The target was the H15 domain of histone H1.0-A from Xenopus laevis: DHPKYSDMILDAVQAEKSRSGSSRQSIQKYIKNNYTVGENADSQIKLSIKRLVTSGTLKQTKGVGASGSFRLAK

The starting design was an 87-residue minibinder: SSRYAGLSPAERLRKLDRALDILMDVDPEEAQQHQGQLDEEFRRIIREIMEIVGPAMSAEQRRIFYELLRAAPREQLERILDEIENN

A model of the two together, with the target as the first chain:
């Protein structure tokens, strides 16, 4: 099993510690390397990232959409 | 309607992935500007999107996704529906 996708995404962002933020692709790679996830992981990561941005937990720092970067919002 | 009943789970998941790519392109500032506009055609587009991709999601995920669709501009919802119906 794995934790909630929101928790895994936050783990990935915190582990990378990038000042410009973490890309969706790097978040996906971290999650797939560090957790056991199913075939729908890519869609669930996208959904969870968008929810975290909408709620204010993450800030999108670069780009628009799938090519954006994301960091903790303080 | 069962217009979409023939889609396989794998097809629905692929279409959900495409819809999410388009939603991730939505400017957060523009999304907030459109949150209150739910006329009948807007609701029809959302219903059709949910019929196509909803079965690929849990109930909780469908609720979250529905709220994201409600916040998206009409233009983006039309783009999503066109993409997932035709591809």
């Amino acid at each position: 099993d794995h934790p909630k996708y929101s928790d895994m995404i936050l783990d990935a962002v915190q582990a990378e510690k990038s000042r410009s933020g973490s890309s969706r692709q790097s978040i996906q790679k971290y999650i797939k390397n560090n957790y056991t996830v199913g075939e729908n992981a890519d869609s669930q990561i996208k959904l969870s990232i968008k929810r975290l941005v909408t709620s204010g937990t993450l800030k999108q720092t670069k780009g628009v959409g799938a090519s954006g970067s994301f960091r903790l919002a303080k | 309607s069962s217009r979409y009943a023939g889609l396989s789970p794998a097809e629905r998941l692929r279409k959900l992935d495409r819809a999410l790519d388009i939603l991730m392109d939505v400017d957060p500032e523009e999304a907030q500007q459109h949150q209150g506009q739910l006329d009948e055609e807007f609701r029809r587009i959302i219903r059709e999107i949910m019929e196509i991709v909803g079965p690929a999601m849990s109930a909780e995920q469908r609720r979250i996704f529905y709220e994201l669709l409600r916040a998206a501009p009409r233009e983006q919802l039309e783009r999503i529906l066109d993409e997932i119906e035709n591809n």

The site centred on a target helix bearing Ser43, Leu47 and the basic residues Lys46, Lys50 and Arg51. The binder's first and third helices lay against it. All structures and outcomes here came from computation, and none from experiment. Each step altered the parent sequence, meaning the best design so far.

The first step, Phe65Val, replaced a third-helix ring that rested on target Leu47. The variant was predicted to underperform the parent sequence and was dropped. It could not be placed reliably on the target, perhaps because valine was too short to reach the leucine.

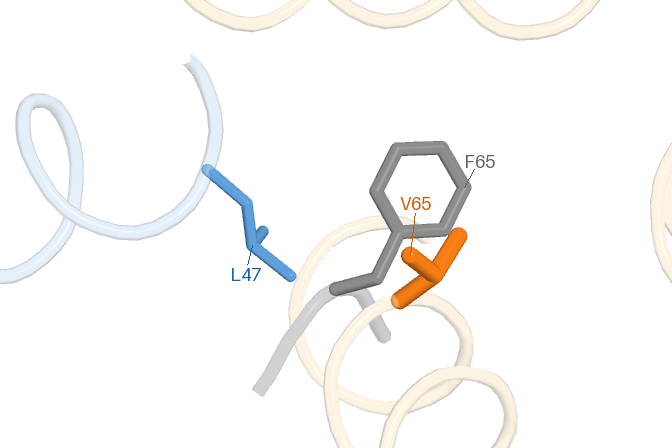
Phe65Val is shown beside target Leu47, with the old side chain gray, the new one orange and the target residue blue. Each close-up shows one of several predicted models, with close polar atoms joined by dashes; the description keeps to bonds found in a majority of the models.

The second step combined Ala31Glu in a loop, Leu68Ile in the third helix and Asp82Arg in the fourth. Only Leu68 had made a steady contact, with target Lys50. The variant was expected to bind more tightly and became the parent sequence. Ile68 kept that contact, Glu31 formed a salt bridge to the same lysine, and Arg82 found no partner. A better fit around the lysine was plausible, though no single substitution could be credited.

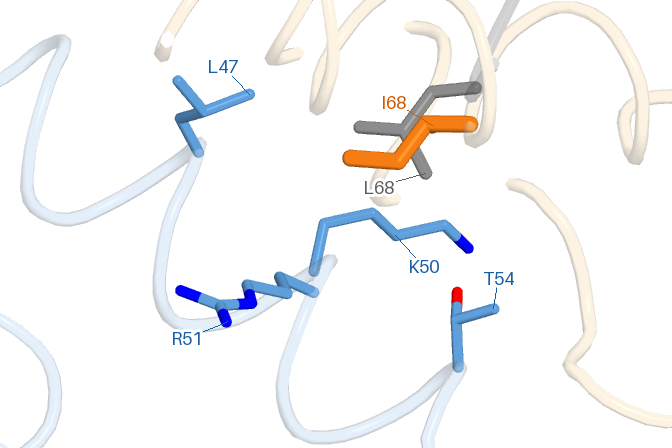
Leu68Ile is shown with target Leu47, Lys50, Arg51 and Thr54.

Next, Glu31Asp, Phe65Leu and Ile68Tyr changed those two partners of target Lys50 and the ring on target Leu47. Predicted binding was greatly diminished, and the set was discarded. No dependable binding geometry emerged to show which change mattered.

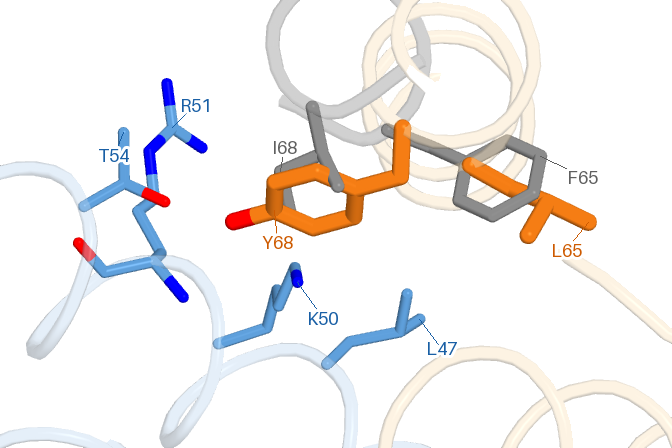
Ile68Tyr and Phe65Leu appear with target Leu47, Lys50, Arg51 and Thr54.

Glu75Arg and Gln76Asn altered fourth-helix residues with no lasting hold on the target. The pair slightly improved modelled binding and was kept. Neither new residue engaged the target, so contacts did not explain the gain.

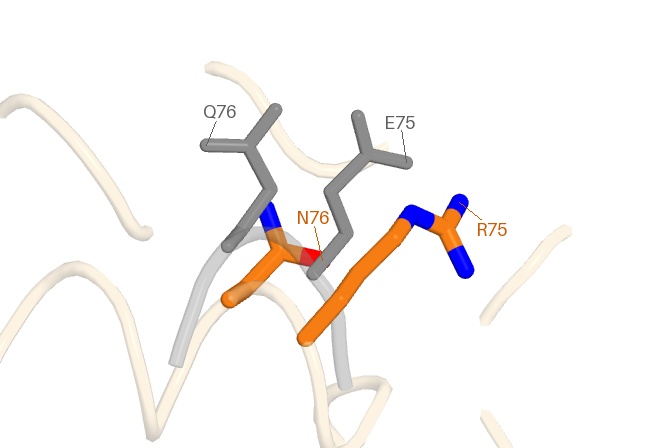
Glu75Arg and Gln76Asn are shown, with no target residue near enough to draw.

Glu31Ala and Ile68Leu then restored the starting residues at two positions touching target Lys50. This binder fell short of the parent sequence in the prediction, so Glu31 and Ile68 stayed. Leu68 still met the lysine, but alanine lost the salt bridge and a hydrogen bond to target Thr54. Since Arg82 remained, the result suggested that at least one of Glu31 and Ile68 was useful.

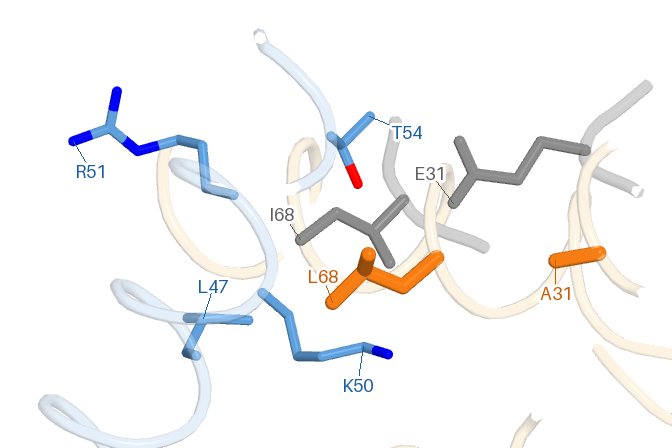
Ile68Leu and Glu31Ala are shown with target Leu47, Lys50, Arg51 and Thr54.

Asp21Glu lengthened a first-helix acid that was paired with target Lys46. The variant was computed to bind more tightly and was carried forward. Glu21 formed salt bridges with both Lys46 and Arg24 of the target, its extra methylene probably bringing the second positive charge within reach.

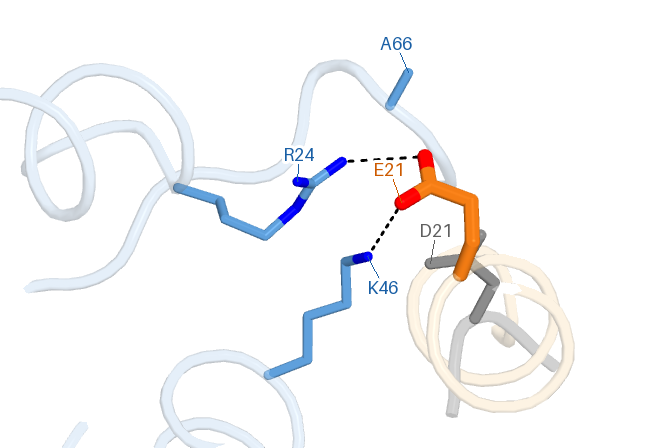
Asp21Glu appears with target Arg24, Lys46 and Ala66.

The seventh step joined Leu13Tyr and Leu16Tyr, in the first helix, with Phe65Met. Leu13 had lain against target Glu39 and Asn40, Leu16 against target Ser43, and Phe65 against target Leu47. Expected binding was essentially unaltered, and the parent sequence stood. Tyr13 hydrogen-bonded to target Ser43, while Tyr16 and Met65 only grazed the surface. New contacts, including some elsewhere, may have offset looser packing.

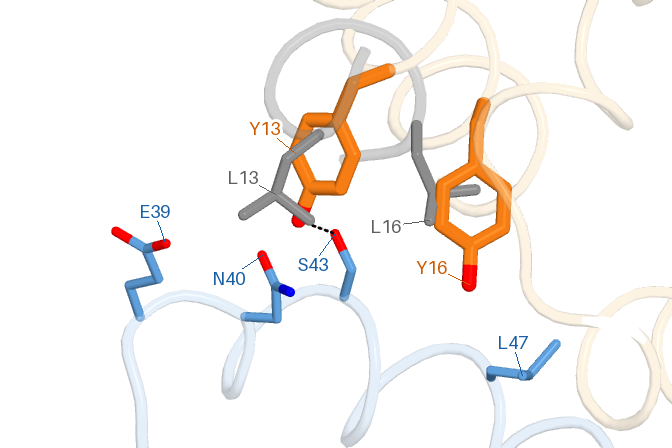
Leu13Tyr and Leu16Tyr are shown with target Glu39, Asn40, Ser43 and Leu47.

Leu13Thr and Asp27Val replaced the leucine on target Glu39 and Asn40 and a loop aspartate on target Val64. Together they sharply weakened predicted binding and were rejected. Thr13 merely brushed target Ser43, Val27 had no steady partner, and Glu21 lost its bridge to target Arg24. Either of these short, branched side chains could have shifted the binder's seating.

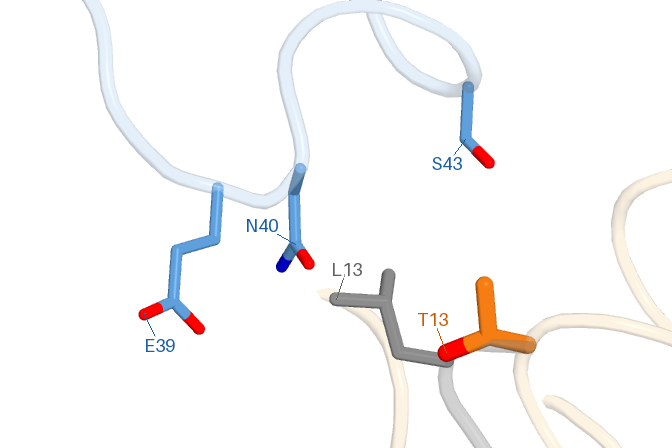
Leu13Thr appears with target Glu39, Asn40 and Ser43.

Glu31Gln removed the charge from the loop residue paired with target Lys50. This binder was predicted to roughly match the parent sequence, which was retained. Gln31 made only glancing contact with target Lys50 and Thr54, implying that the salt bridge contributed little.

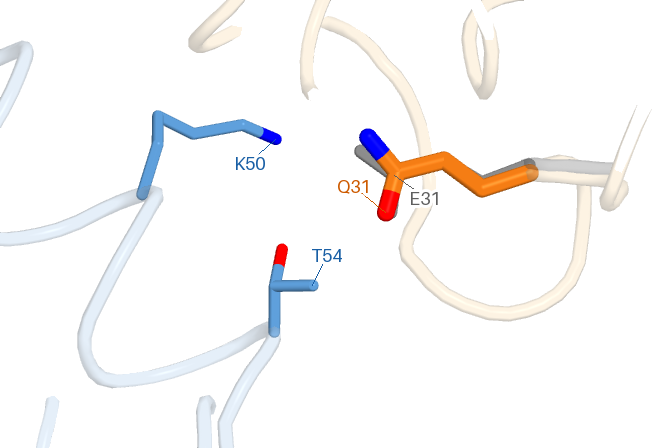
Glu31Gln is shown with target Lys50 and Thr54.

The tenth step brought Glu29Gln, Glu60Gly and Phe65Leu. Loop residue Glu29 had no steady contact, while in the third helix Glu60 paired with target Arg51 and Phe65 met target Leu47. The variant was expected to bind less tightly and was set aside. Gln29 stayed free, the salt bridge vanished, and Leu65 scarcely reached its partner. Lost attraction, thinner packing and glycine's tendency to loosen helices could each have contributed.

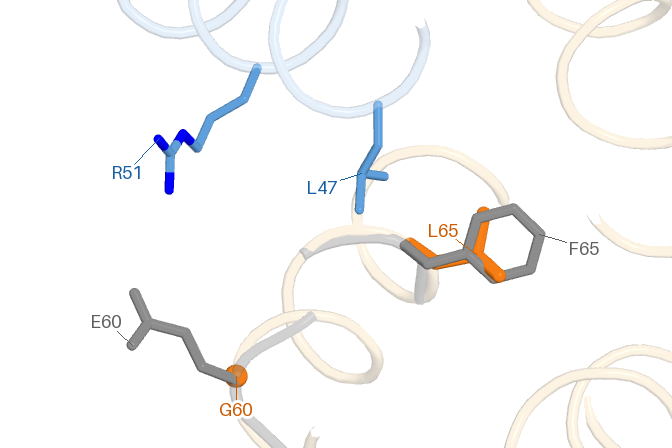
Phe65Leu and Glu60Gly appear with target Leu47 and Arg51.

Ile68Tyr, now alone, exchanged the aliphatic side chain on target Lys50 for an aromatic one. Modelled binding was greatly diminished, and isoleucine stayed. Tyrosine touched target Leu47, Lys50 and Arg51 and hydrogen-bonded to the arginine's backbone, but the binder's first helix lost contacts with target Asn40 and Ser43 and its salt bridge to target Arg24. The ring probably gained its local contacts by displacing the binder.

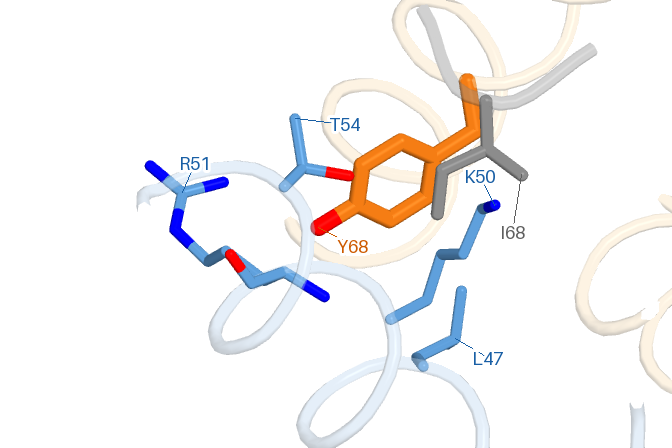
Ile68Tyr is shown with target Leu47, Lys50, Arg51 and Thr54.

Phe65Trp enlarged the ring on target Leu47. It severely weakened computed binding and was not kept. Tryptophan preserved that contact, but the binder's first helix lost contacts with target Asn40, Ser43 and Lys50. Extra bulk on the third helix again appeared to disturb its neighbour.

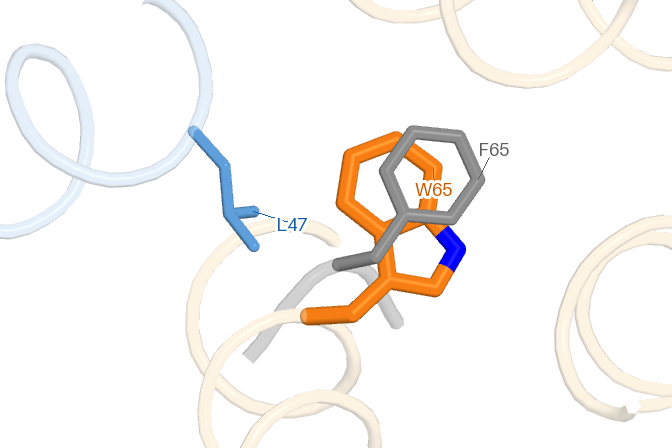
Phe65Trp appears beside target Leu47.

Asp27Tyr replaced the loop acid lying against target Val64. This binder was predicted to outbind the parent sequence and succeeded it. Tyr27 lay on target Gln60 and Lys62 and hydrogen-bonded to the backbone of target Ser67 and Gly68, while binder Met24 and Asp25 gained hydrogen bonds nearby. A ring tipped with a hydroxyl apparently suited this glycine-rich target loop, where the backbone was accessible.

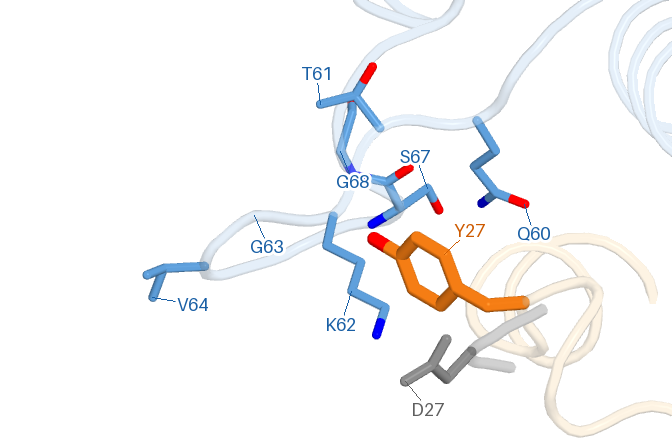
Asp27Tyr is shown with target Gln60 through Val64, Ser67 and Gly68.

Tyr27Leu then put a purely aliphatic residue in place of that ring and its hydrogen bonds. The variant was expected to bind less tightly, so tyrosine remained. Leucine settled on target Gly63 and Val64, and neighbouring hydrogen bonds from binder Met24 and Asp25 were lost. Hydrophobicity alone seemed insufficient here.

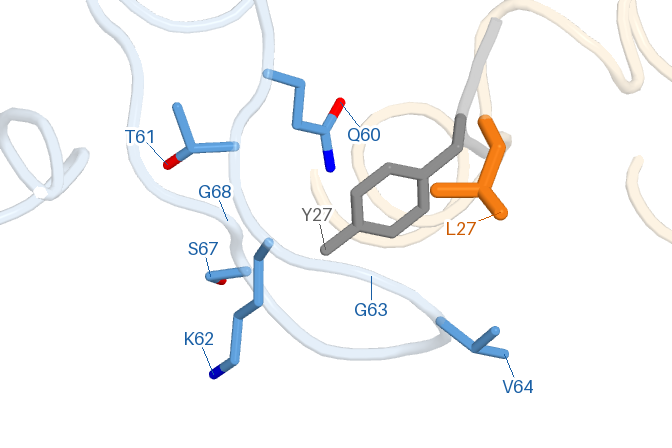
Tyr27Leu appears with target Gln60 through Val64, Ser67 and Gly68.

Leu13Gln introduced an amide where leucine met target Glu39 and Asn40. Predicted binding was diminished, and leucine was retained. Gln13 still touched target Asn40 and hydrogen-bonded to target Ser43, but binder Leu16 left that serine and binder Asp25 lost its bonds to target Ser67. The new hydrogen bond apparently did not repay these losses.

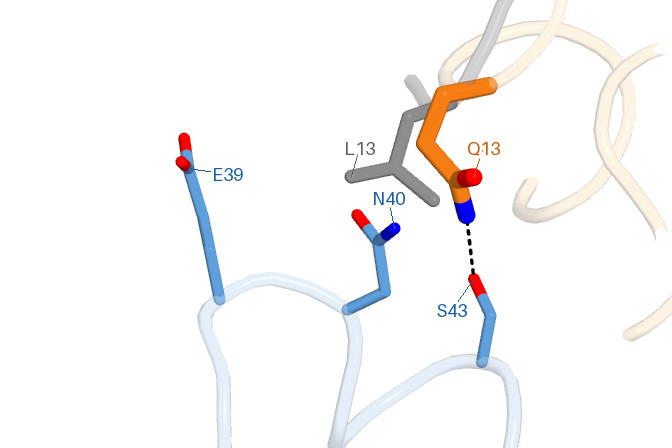
Leu13Gln is shown with target Glu39, Asn40 and Ser43.

The sixteenth step combined Asp17Tyr, Tyr27Asn and Glu29Ser. First-helix Asp17 had bonded to target Ser43 and Lys46, Tyr27 had held the glycine-rich loop, and Glu29 by now paired with target Lys62. The substitutions greatly weakened modelled binding and were discarded. The complex could not be modelled with confidence, possibly because several anchors went at once.

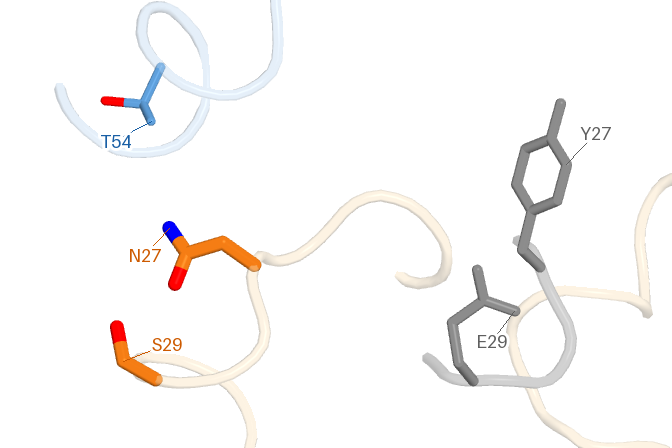
Tyr27Asn and Glu29Ser appear with target Thr54, with the old binder superimposed on the new pose.

The best design was therefore the one from the thirteenth step, carrying Asp21Glu, Asp27Tyr, Ala31Glu, Leu68Ile, Glu75Arg, Gln76Asn and Asp82Arg. Its interface was modelled with confidence, and it was predicted to bind far better than the starting design.

Its sequence was: SSRYAGLSPAERLRKLDRALEILMDVYPEEEQQHQGQLDEEFRRIIREIMEIVGPAMSAEQRRIFYEILRAAPRRNLERILREIENN

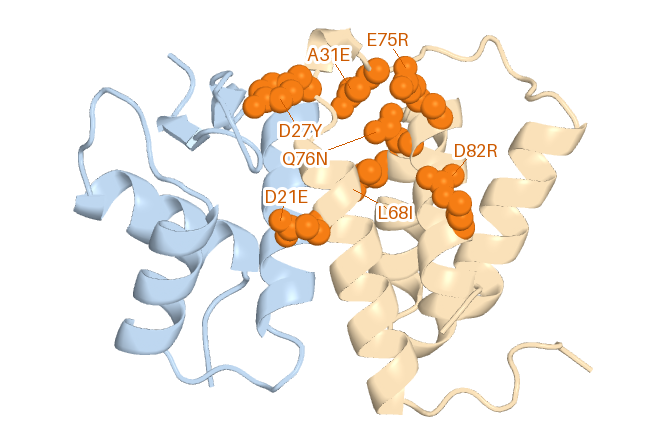
The whole final complex is shown with the target pale blue, the binder pale orange and the side chains that differ from the start as orange spheres.

The predictions favored a closely fitted hydrophobic face bordered by acids. Binder Leu13, Leu16, Leu20, Met24, Ile64, Phe65 and Ile68 supplied the packing, while Asp17 and Glu21 met target Lys46, the longer glutamate also reaching target Arg24. In the binder's loop, position 27 did best with tyrosine, which could both pack and hydrogen-bond, whereas position 31 accepted glutamate or glutamine. The predictions argued against glutamine at 13, leucine at 27 and a residue as small as valine at 65. Among single substitutions, they most disfavored added bulk near target Leu47 and Lys50, whether tryptophan at binder position 65 or tyrosine at 68.